# Side-chain replacements in a minibinder for ADP-ribose pyrophosphatase

The target was ADP-ribose pyrophosphatase from Parachlamydiales.

Target sequence: MMVTAQFYQSEKRRFKMKVGVSLVLFRQEEVLLLRRYNTGIDDGCYVLPMGGVDRDETAIEALVREAKEEVNITVHPDAFELVHTMHRLHHLPDGNYFEQIDLFFKLKYFSGEVKNMEPHKCDEVSFYPLDALPKTTVPFICQALDNIRNGVSYSECGWEKATV

Starting binder sequence: MDDLDDDYAKAVKDARAQLREFFGVDIDDDADADEILEAVRDDPELLELARKILREHFEEWRRRRR

All structures and effects described here were predicted by computation, and none was measured by experiment.

## Glu21 to Ser, Lys52 to Ile, Arg55 to Phe

This variant showed reduced predicted binding relative to the starting design, which remained the running best. The replacements removed charges from binder helix 1 (position 21) and helix 3 (52 and 55). Neither design could be placed reliably on the target, so no contact explained the difference.

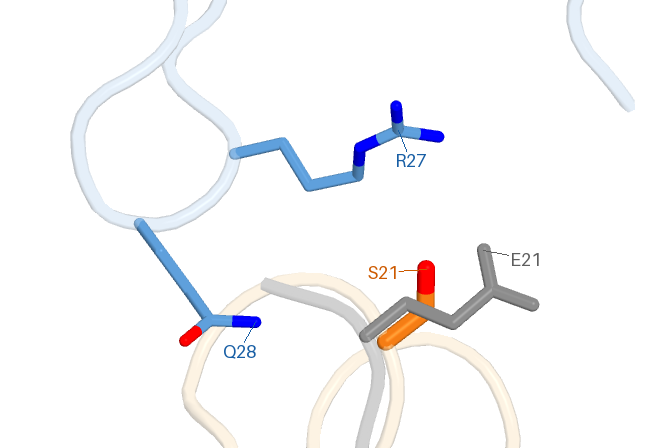
Glu21 to Ser near target Arg27 and Gln28, with the old side chain gray, the new one orange and target residues blue. Each close-up shows one of several predicted models, with close polar atoms joined by dashes; some don't hold up in repeat predictions, and the text doesn't count them.

## Glu21 to Ile, Gly24 to Ala, Leu49 to Arg, Ile53 to Ser

This variant was predicted to bind less avidly than the running best. It altered binder helix 1 and the following loop, and made two hydrophobic positions in helix 3 polar. Its placement stayed uncertain, leaving the decline unexplained.

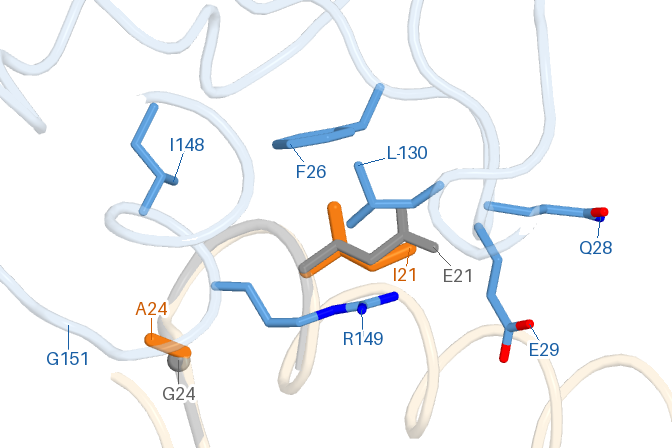
Glu21 to Ile and Gly24 to Ala, with the old binder superimposed on the new pose, near target Phe26, Gln28, Glu29 and Ile148.

## Gln18 to Phe, Glu21 to Asp, Val25 to Ile, His57 to Pro

For these replacements in binder helix 1, the following loop and helix 3, the model indicated impaired binding. Proline lacks a backbone NH and may have disturbed helix 3, but without a credible pose no cause could be assigned.

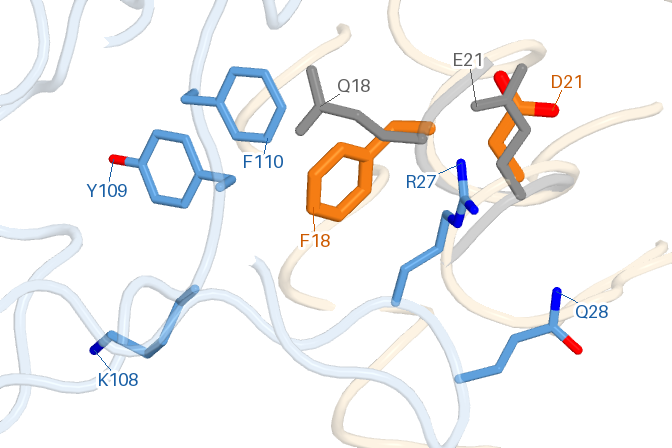
Gln18 to Phe and Glu21 to Asp near target Arg27, Gln28, Lys108, Tyr109 and Phe110.

## Phe22 to Tyr, Glu56 to Phe

This pair amounted to a large gain in predicted binding and became the running best. The binder now took up a well-defined position. Its Tyr22, in helix 1, lay against target Leu25, Arg27, Phe110 and Phe127 and formed a backbone-to-backbone hydrogen bond with target Gln28. Its Phe56, in helix 3, rested on target His76, Tyr109, Phe110 and Ser111.

Broad rings suit this aromatic-rich surface because they bury nonpolar area with little loss of flexibility, whereas glutamate is costly to strip of water. The two helices thus appeared to gain an anchor each, although the credit could not be divided between the replacements.

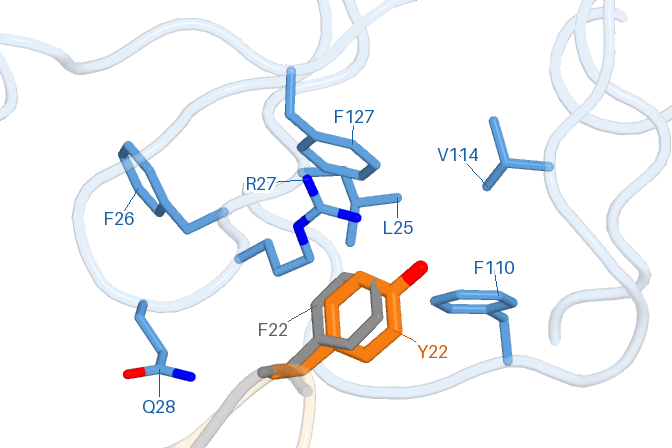
Phe22 to Tyr among target Leu25, Arg27, Gln28, Phe110 and Phe127.

## Gln18 to Asn, His57 to Asn

The double asparagine variant showed sharply reduced predicted binding and was set aside. In binder helix 1, Asn18 kept glutamine's contact with target Tyr109 and its hydrogen bond to the backbone of target Phe110. In helix 3, Asn57 lost histidine's contact with target Ser111, and the neighboring Phe56 parted from target Tyr109, Phe110 and Ser111. Binder Asp14 gained a hydrogen bond to that serine, apparently poor compensation for a loosened aromatic anchor.

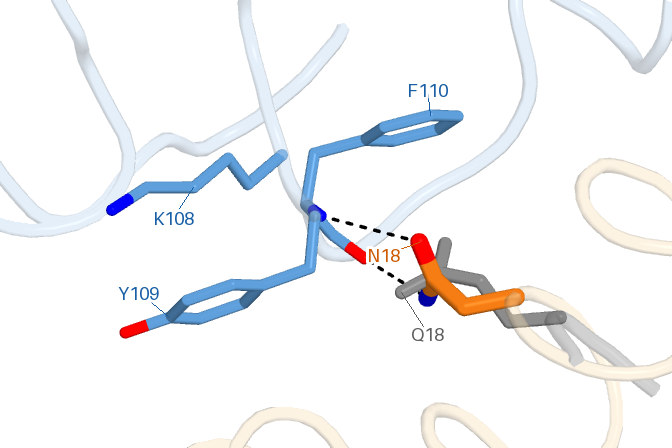
Gln18 to Asn beside target Lys108, Tyr109 and Phe110.

## Glu21 to Leu, Leu49 to Arg, Phe56 to Leu, Glu60 to Ser

This variant was expected to bind far less avidly than the running best, and its pose became uncertain. Binder Glu21 had formed a salt bridge with target Arg27, Leu49 had leaned on target Lys108 and Tyr109, and Glu60 had only grazed the target. Losing the salt bridge, bringing arginine near a lysine and removing the ring at 56 could each have contributed.

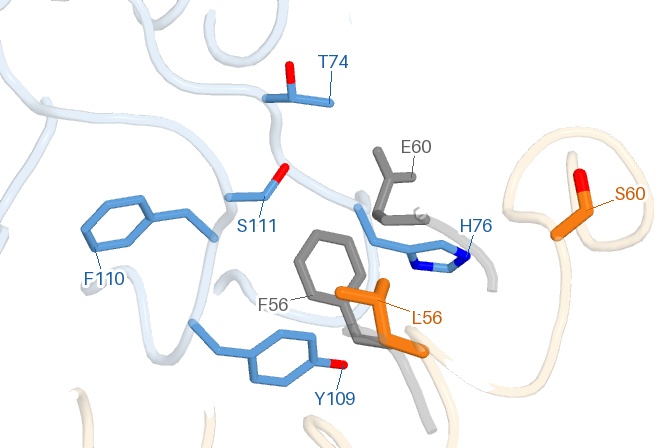
Phe56 to Leu and Glu60 to Ser, superimposed on the earlier pose, near target Thr74, His76, Tyr109, Phe110 and Ser111.

## Tyr22 to Ile, Phe23 to Met, Glu60 to Asp

The model indicated severely impaired binding for this combination. Binder Ile22 retained contact with target Arg27 and the backbone bond to Gln28, but no longer reached Leu25, Phe110 or Phe127. Met23 lost the faint contacts of Phe23, while Asp60 gained a hydrogen bond to target Ser111. The likeliest explanation was that a short, branched side chain could not span the surface covered by the tyrosine ring.

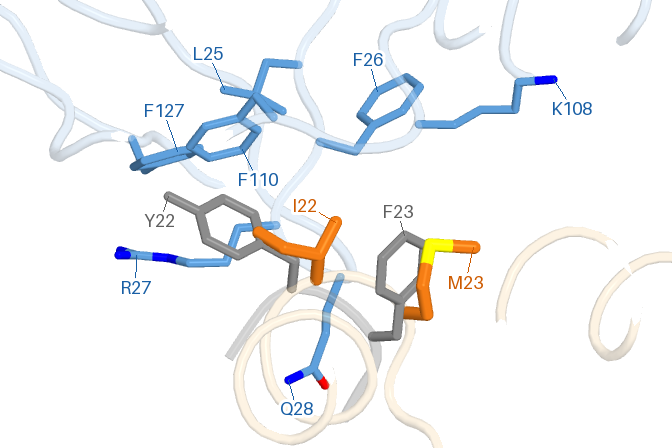
Tyr22 to Ile and Phe23 to Met near target Leu25, Arg27, Gln28, Lys108, Phe110 and Phe127.

## Asp28 to Ser, Ile53 to Leu, Phe56 to Glu, Glu60 to Arg

Together these were a loss for predicted binding, and the binder adopted a different pose. Its residue 53 moved from target Tyr109 to Asp43, while Glu56, Arg60 and the loop residue Ser28 had no lasting contact with the target. Tyr22 was still present, which suggested that it could not hold the earlier arrangement once helix 3 had lost its ring and been otherwise altered.

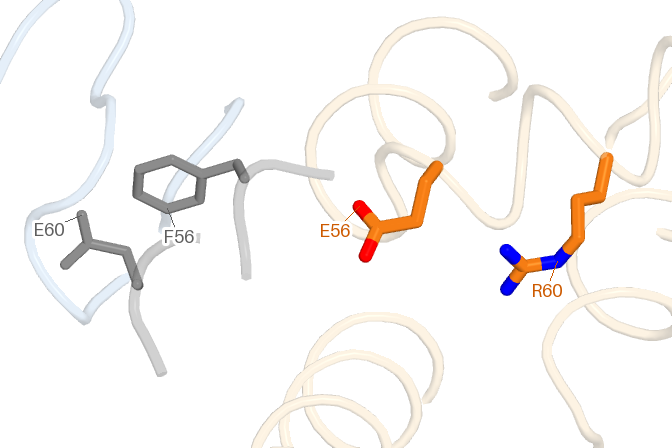
Phe56 to Glu and Glu60 to Arg, with the old binder superimposed on the new pose and no target residue close enough to draw.

## Asp2 to Thr, Gln18 to Asn

This variant showed greatly reduced predicted binding. Binder position 2, in the N-terminal loop, stayed clear of the target. Asn18 only brushed target Lys108, Tyr109 and Phe110 and lacked the hydrogen bond to the Phe110 backbone, although binder Phe23 settled against Lys108. Asparagine is one methylene shorter than glutamine. Since it had kept the bond in the earlier Asn18 variant, it seemed able to reach, but perhaps only at a cost to the surrounding fit.

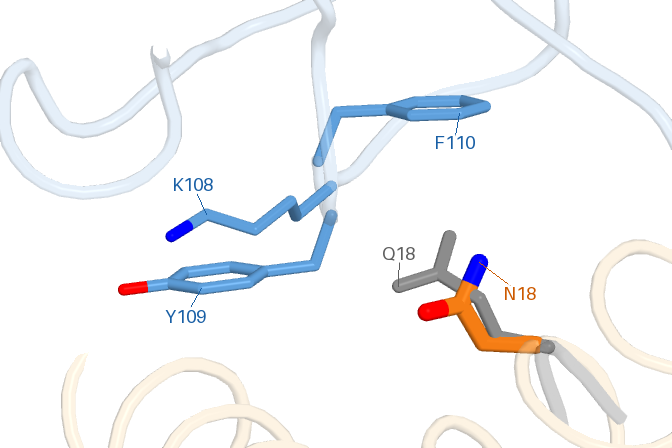
Gln18 to Asn alongside target Lys108, Tyr109 and Phe110.

## Gln18 to Leu, Leu49 to Tyr

This variant was predicted to bind much less avidly than the running best. Binder Leu18 touched target Tyr109 and Phe110, but its hydrocarbon side chain could not hydrogen-bond to the backbone. The bulkier Tyr49 kept contact with target Lys108 and lost Tyr109. Elsewhere, binder His57 gained a bond to the Phe110 backbone and Phe56 reached target Thr74. These additions apparently did not make up for the missing amide, the enlarged residue 49, or both.

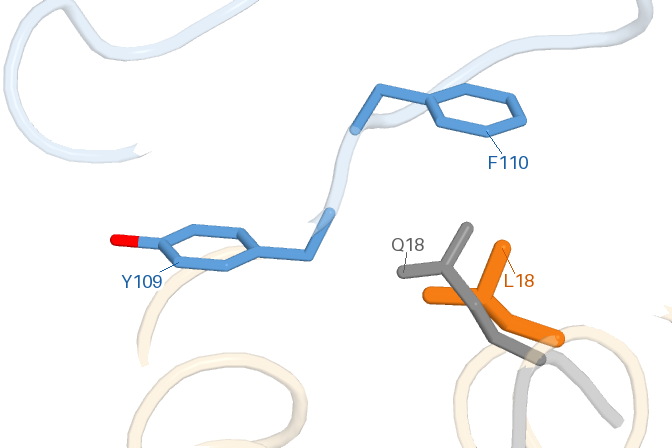
Gln18 to Leu beside target Tyr109 and Phe110.

## Glu21 to Leu, Tyr22 to Phe

For these adjacent replacements in binder helix 1, the model indicated impaired binding. Phe22 reproduced the contacts of tyrosine, so the ring appeared sufficient for packing. Leu21 kept the backbone hydrogen bond to target Gln28 but gave up both the salt bridge and the packing with Arg27. That loss was the more evident explanation, though a role for the tyrosine hydroxyl could not be excluded.

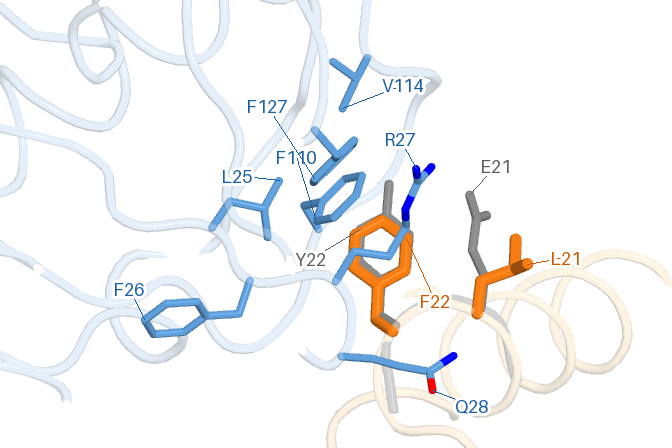
Glu21 to Leu and Tyr22 to Phe near target Leu25, Arg27, Gln28, Phe110 and Phe127.

## Tyr22 to Thr, Leu49 to Lys, His57 to Ala, Glu60 to Trp

This set amounted to a large loss in predicted binding, with no dependable pose. Binder Thr22 lacked the anchoring ring, Lys49 put a positive charge where leucine had met target Lys108, and Ala57 removed the imidazole that had touched target Ser111. Trp60 added bulk at the rim. The individual effects could not be separated.

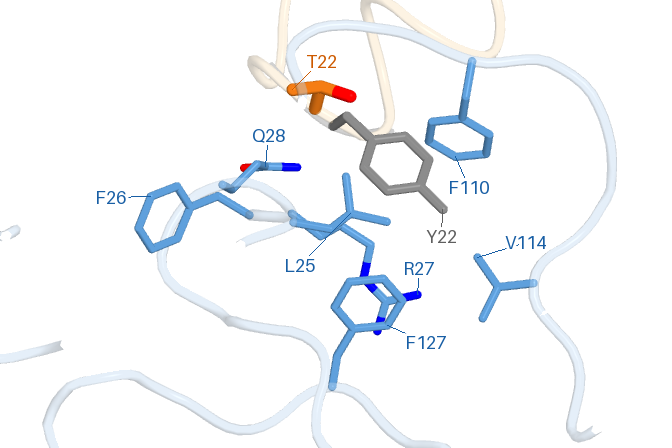
Tyr22 to Thr, superimposed on the earlier pose, near target Leu25, Arg27, Phe110 and Phe127.

## Phe23 to Ser, Phe56 to Asn

This variant showed far weaker predicted binding and could not be positioned with confidence. Binder Phe23 had only skimmed target Gln28 and Lys108, whereas Phe56 had covered the patch around target Tyr109 and Phe110. The small, polar Asn56 was therefore the stronger suspect.

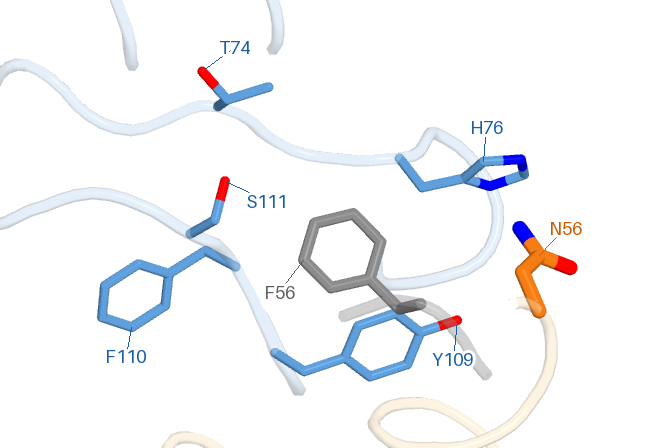
Phe56 to Asn, superimposed on the earlier pose, near target Thr74, His76, Tyr109, Phe110 and Ser111.

## Arg20 to Asn, Lys52 to Ala, Phe56 to Leu

This variant was expected to bind less avidly than the running best. Binder position 20 remained marginal, near target Gln28. Ala52 still touched target Tyr109 and removed a positive charge close to Lys108, in principle a benefit. Leu56 retained target Tyr109, Phe110 and Ser111 but fell short of His76, and binder Gln18 lost Tyr109. Despite new contacts from binder His57 and Glu60, leucine seemed only a partial substitute for the ring.

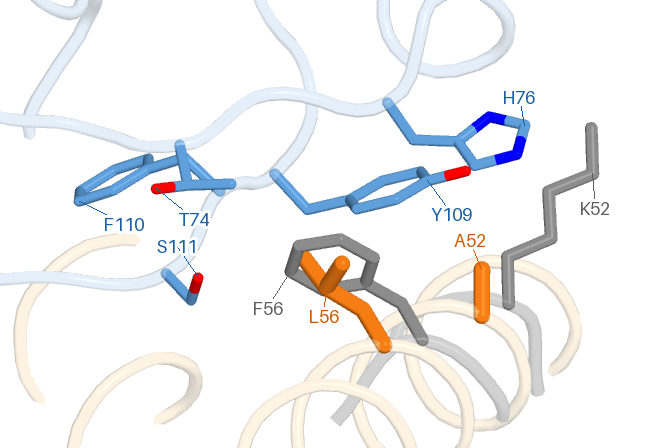
Lys52 to Ala and Phe56 to Leu near target Thr74, His76, Tyr109, Phe110 and Ser111.

## Glu21 to Gln, Lys52 to Gly

The model indicated strongly impaired binding for this pair. Binder Gln21 preserved the packing against target Arg27 and the backbone bond to Gln28, but a neutral amide could not form the salt bridge. Gly52 hardly reached target Tyr109, and binder Leu49 also lost that residue. Both the missing charge and glycine's tendency to destabilize helices were plausible causes.

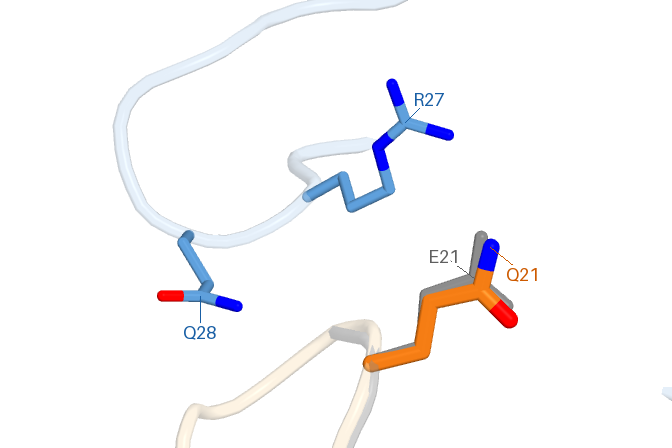
Glu21 to Gln beside target Arg27 and Gln28.

## Ala15 to Ser, Phe23 to Gln, Ile53 to Gln

These replacements were a gain for predicted binding, and the variant became the running best. The altered binder positions behaved much as before: Ser15 in helix 1 stayed off the target, Gln23 grazed target Gln28 and Lys108, and Gln53 lay against target Tyr109. Elsewhere, binder Phe56 extended to target Thr74 and His57 bonded to the Phe110 backbone, while Gln18 lost Tyr109. Helix 3 may have seated better, but the same new contacts had appeared in a poorer variant and did not by themselves explain the gain.

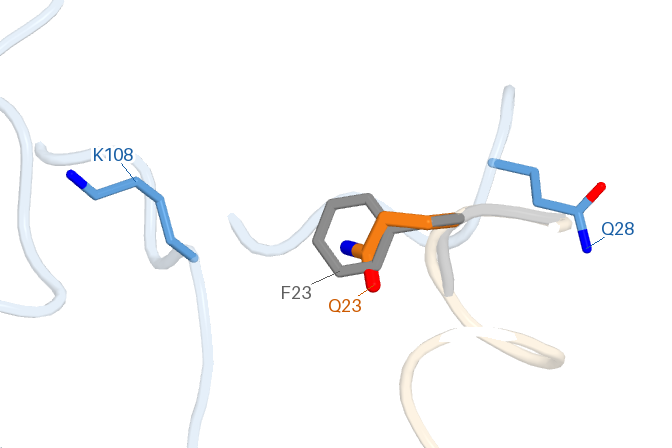
Phe23 to Gln near target Gln28 and Lys108.

## Leu4 to Glu, Leu49 to Ile, Gln53 to Ala, Glu60 to Val

This variant showed improved predicted binding and was carried forward as the running best. Binder Glu4, in helix 1, lay away from the target. Ile49 and Ala53 maintained contact with target Lys108 and Tyr109, respectively, and Val60 rested on target Ser111, which glutamate had only brushed. Binder Glu45 gained a salt bridge with target Lys106, though it also approached the like-charged Glu81, and binder Arg64 lost a hydrogen bond to Ser111. Compact nonpolar side chains may have let helix 3 fit more snugly, but no replacement was tested alone.

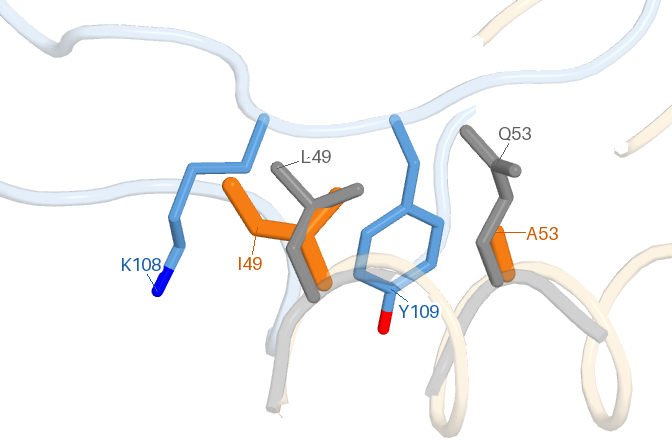
Leu49 to Ile and Gln53 to Ala beside target Lys108 and Tyr109.

## Tyr22 to Met, Gly24 to Leu

This variant was predicted to bind far less avidly than the running best, and its placement became unreliable. Flexible methionine replaced the binder ring that had covered target Leu25, Phe110 and Phe127. Gly24, in the loop near target Gln28, may also have allowed a backbone turn unfavorable to leucine. Either replacement could have been responsible.

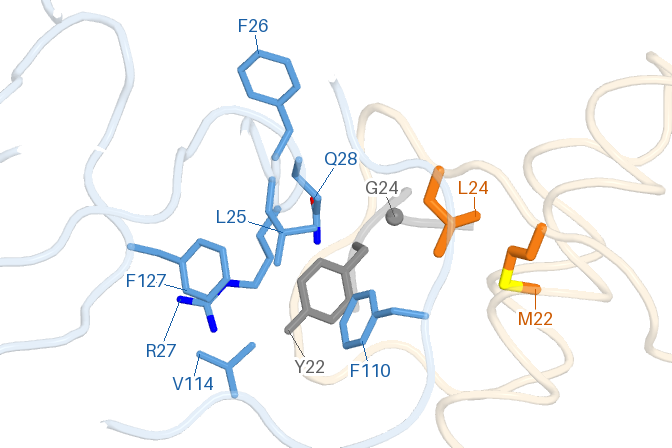
Tyr22 to Met and Gly24 to Leu, superimposed on the earlier pose, near target Leu25, Arg27, Gln28, Phe110 and Phe127.

## The final design and what the target favored

The best design overall carried Leu4 to Glu, Ala15 to Ser, Phe22 to Tyr, Phe23 to Gln, Leu49 to Ile, Ile53 to Ala, Glu56 to Phe and Glu60 to Val. Its interface was confidently modelled, and its predicted binding far exceeded that of the start.

Final binder sequence: MDDEDDDYAKAVKDSRAQLREYQGVDIDDDADADEILEAVRDDPELLEIARKALRFHFEVWRRRRR

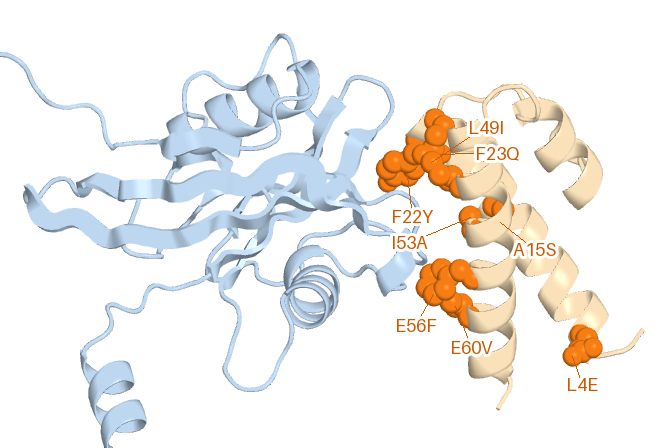
The final complex, with the target pale blue, the binder pale orange and side chains that differ from the start as orange spheres.

Above all, the predictions favored two aromatic anchors flanking target Phe110: binder Tyr22 against the Leu25, Arg27 and Phe127 surface, and binder Phe56 against the loops bearing His76 and Tyr109. Around them, they favored a negative charge at binder position 21 for target Arg27, and binder Gln18 and His57 as hydrogen-bond partners for the Phe110 backbone. Along helix 3, modest nonpolar side chains suited positions 49, 53 and 60, with Glu45 paired to target Lys106. Binder position 23 did not need a ring.

The predictions, drawn from combined replacements, argued against nonaromatic residues at 22 or 56, a shortened or nonpolar residue at 18, a neutral one at 21, positive charge or a large ring at 49, and glycine at 52.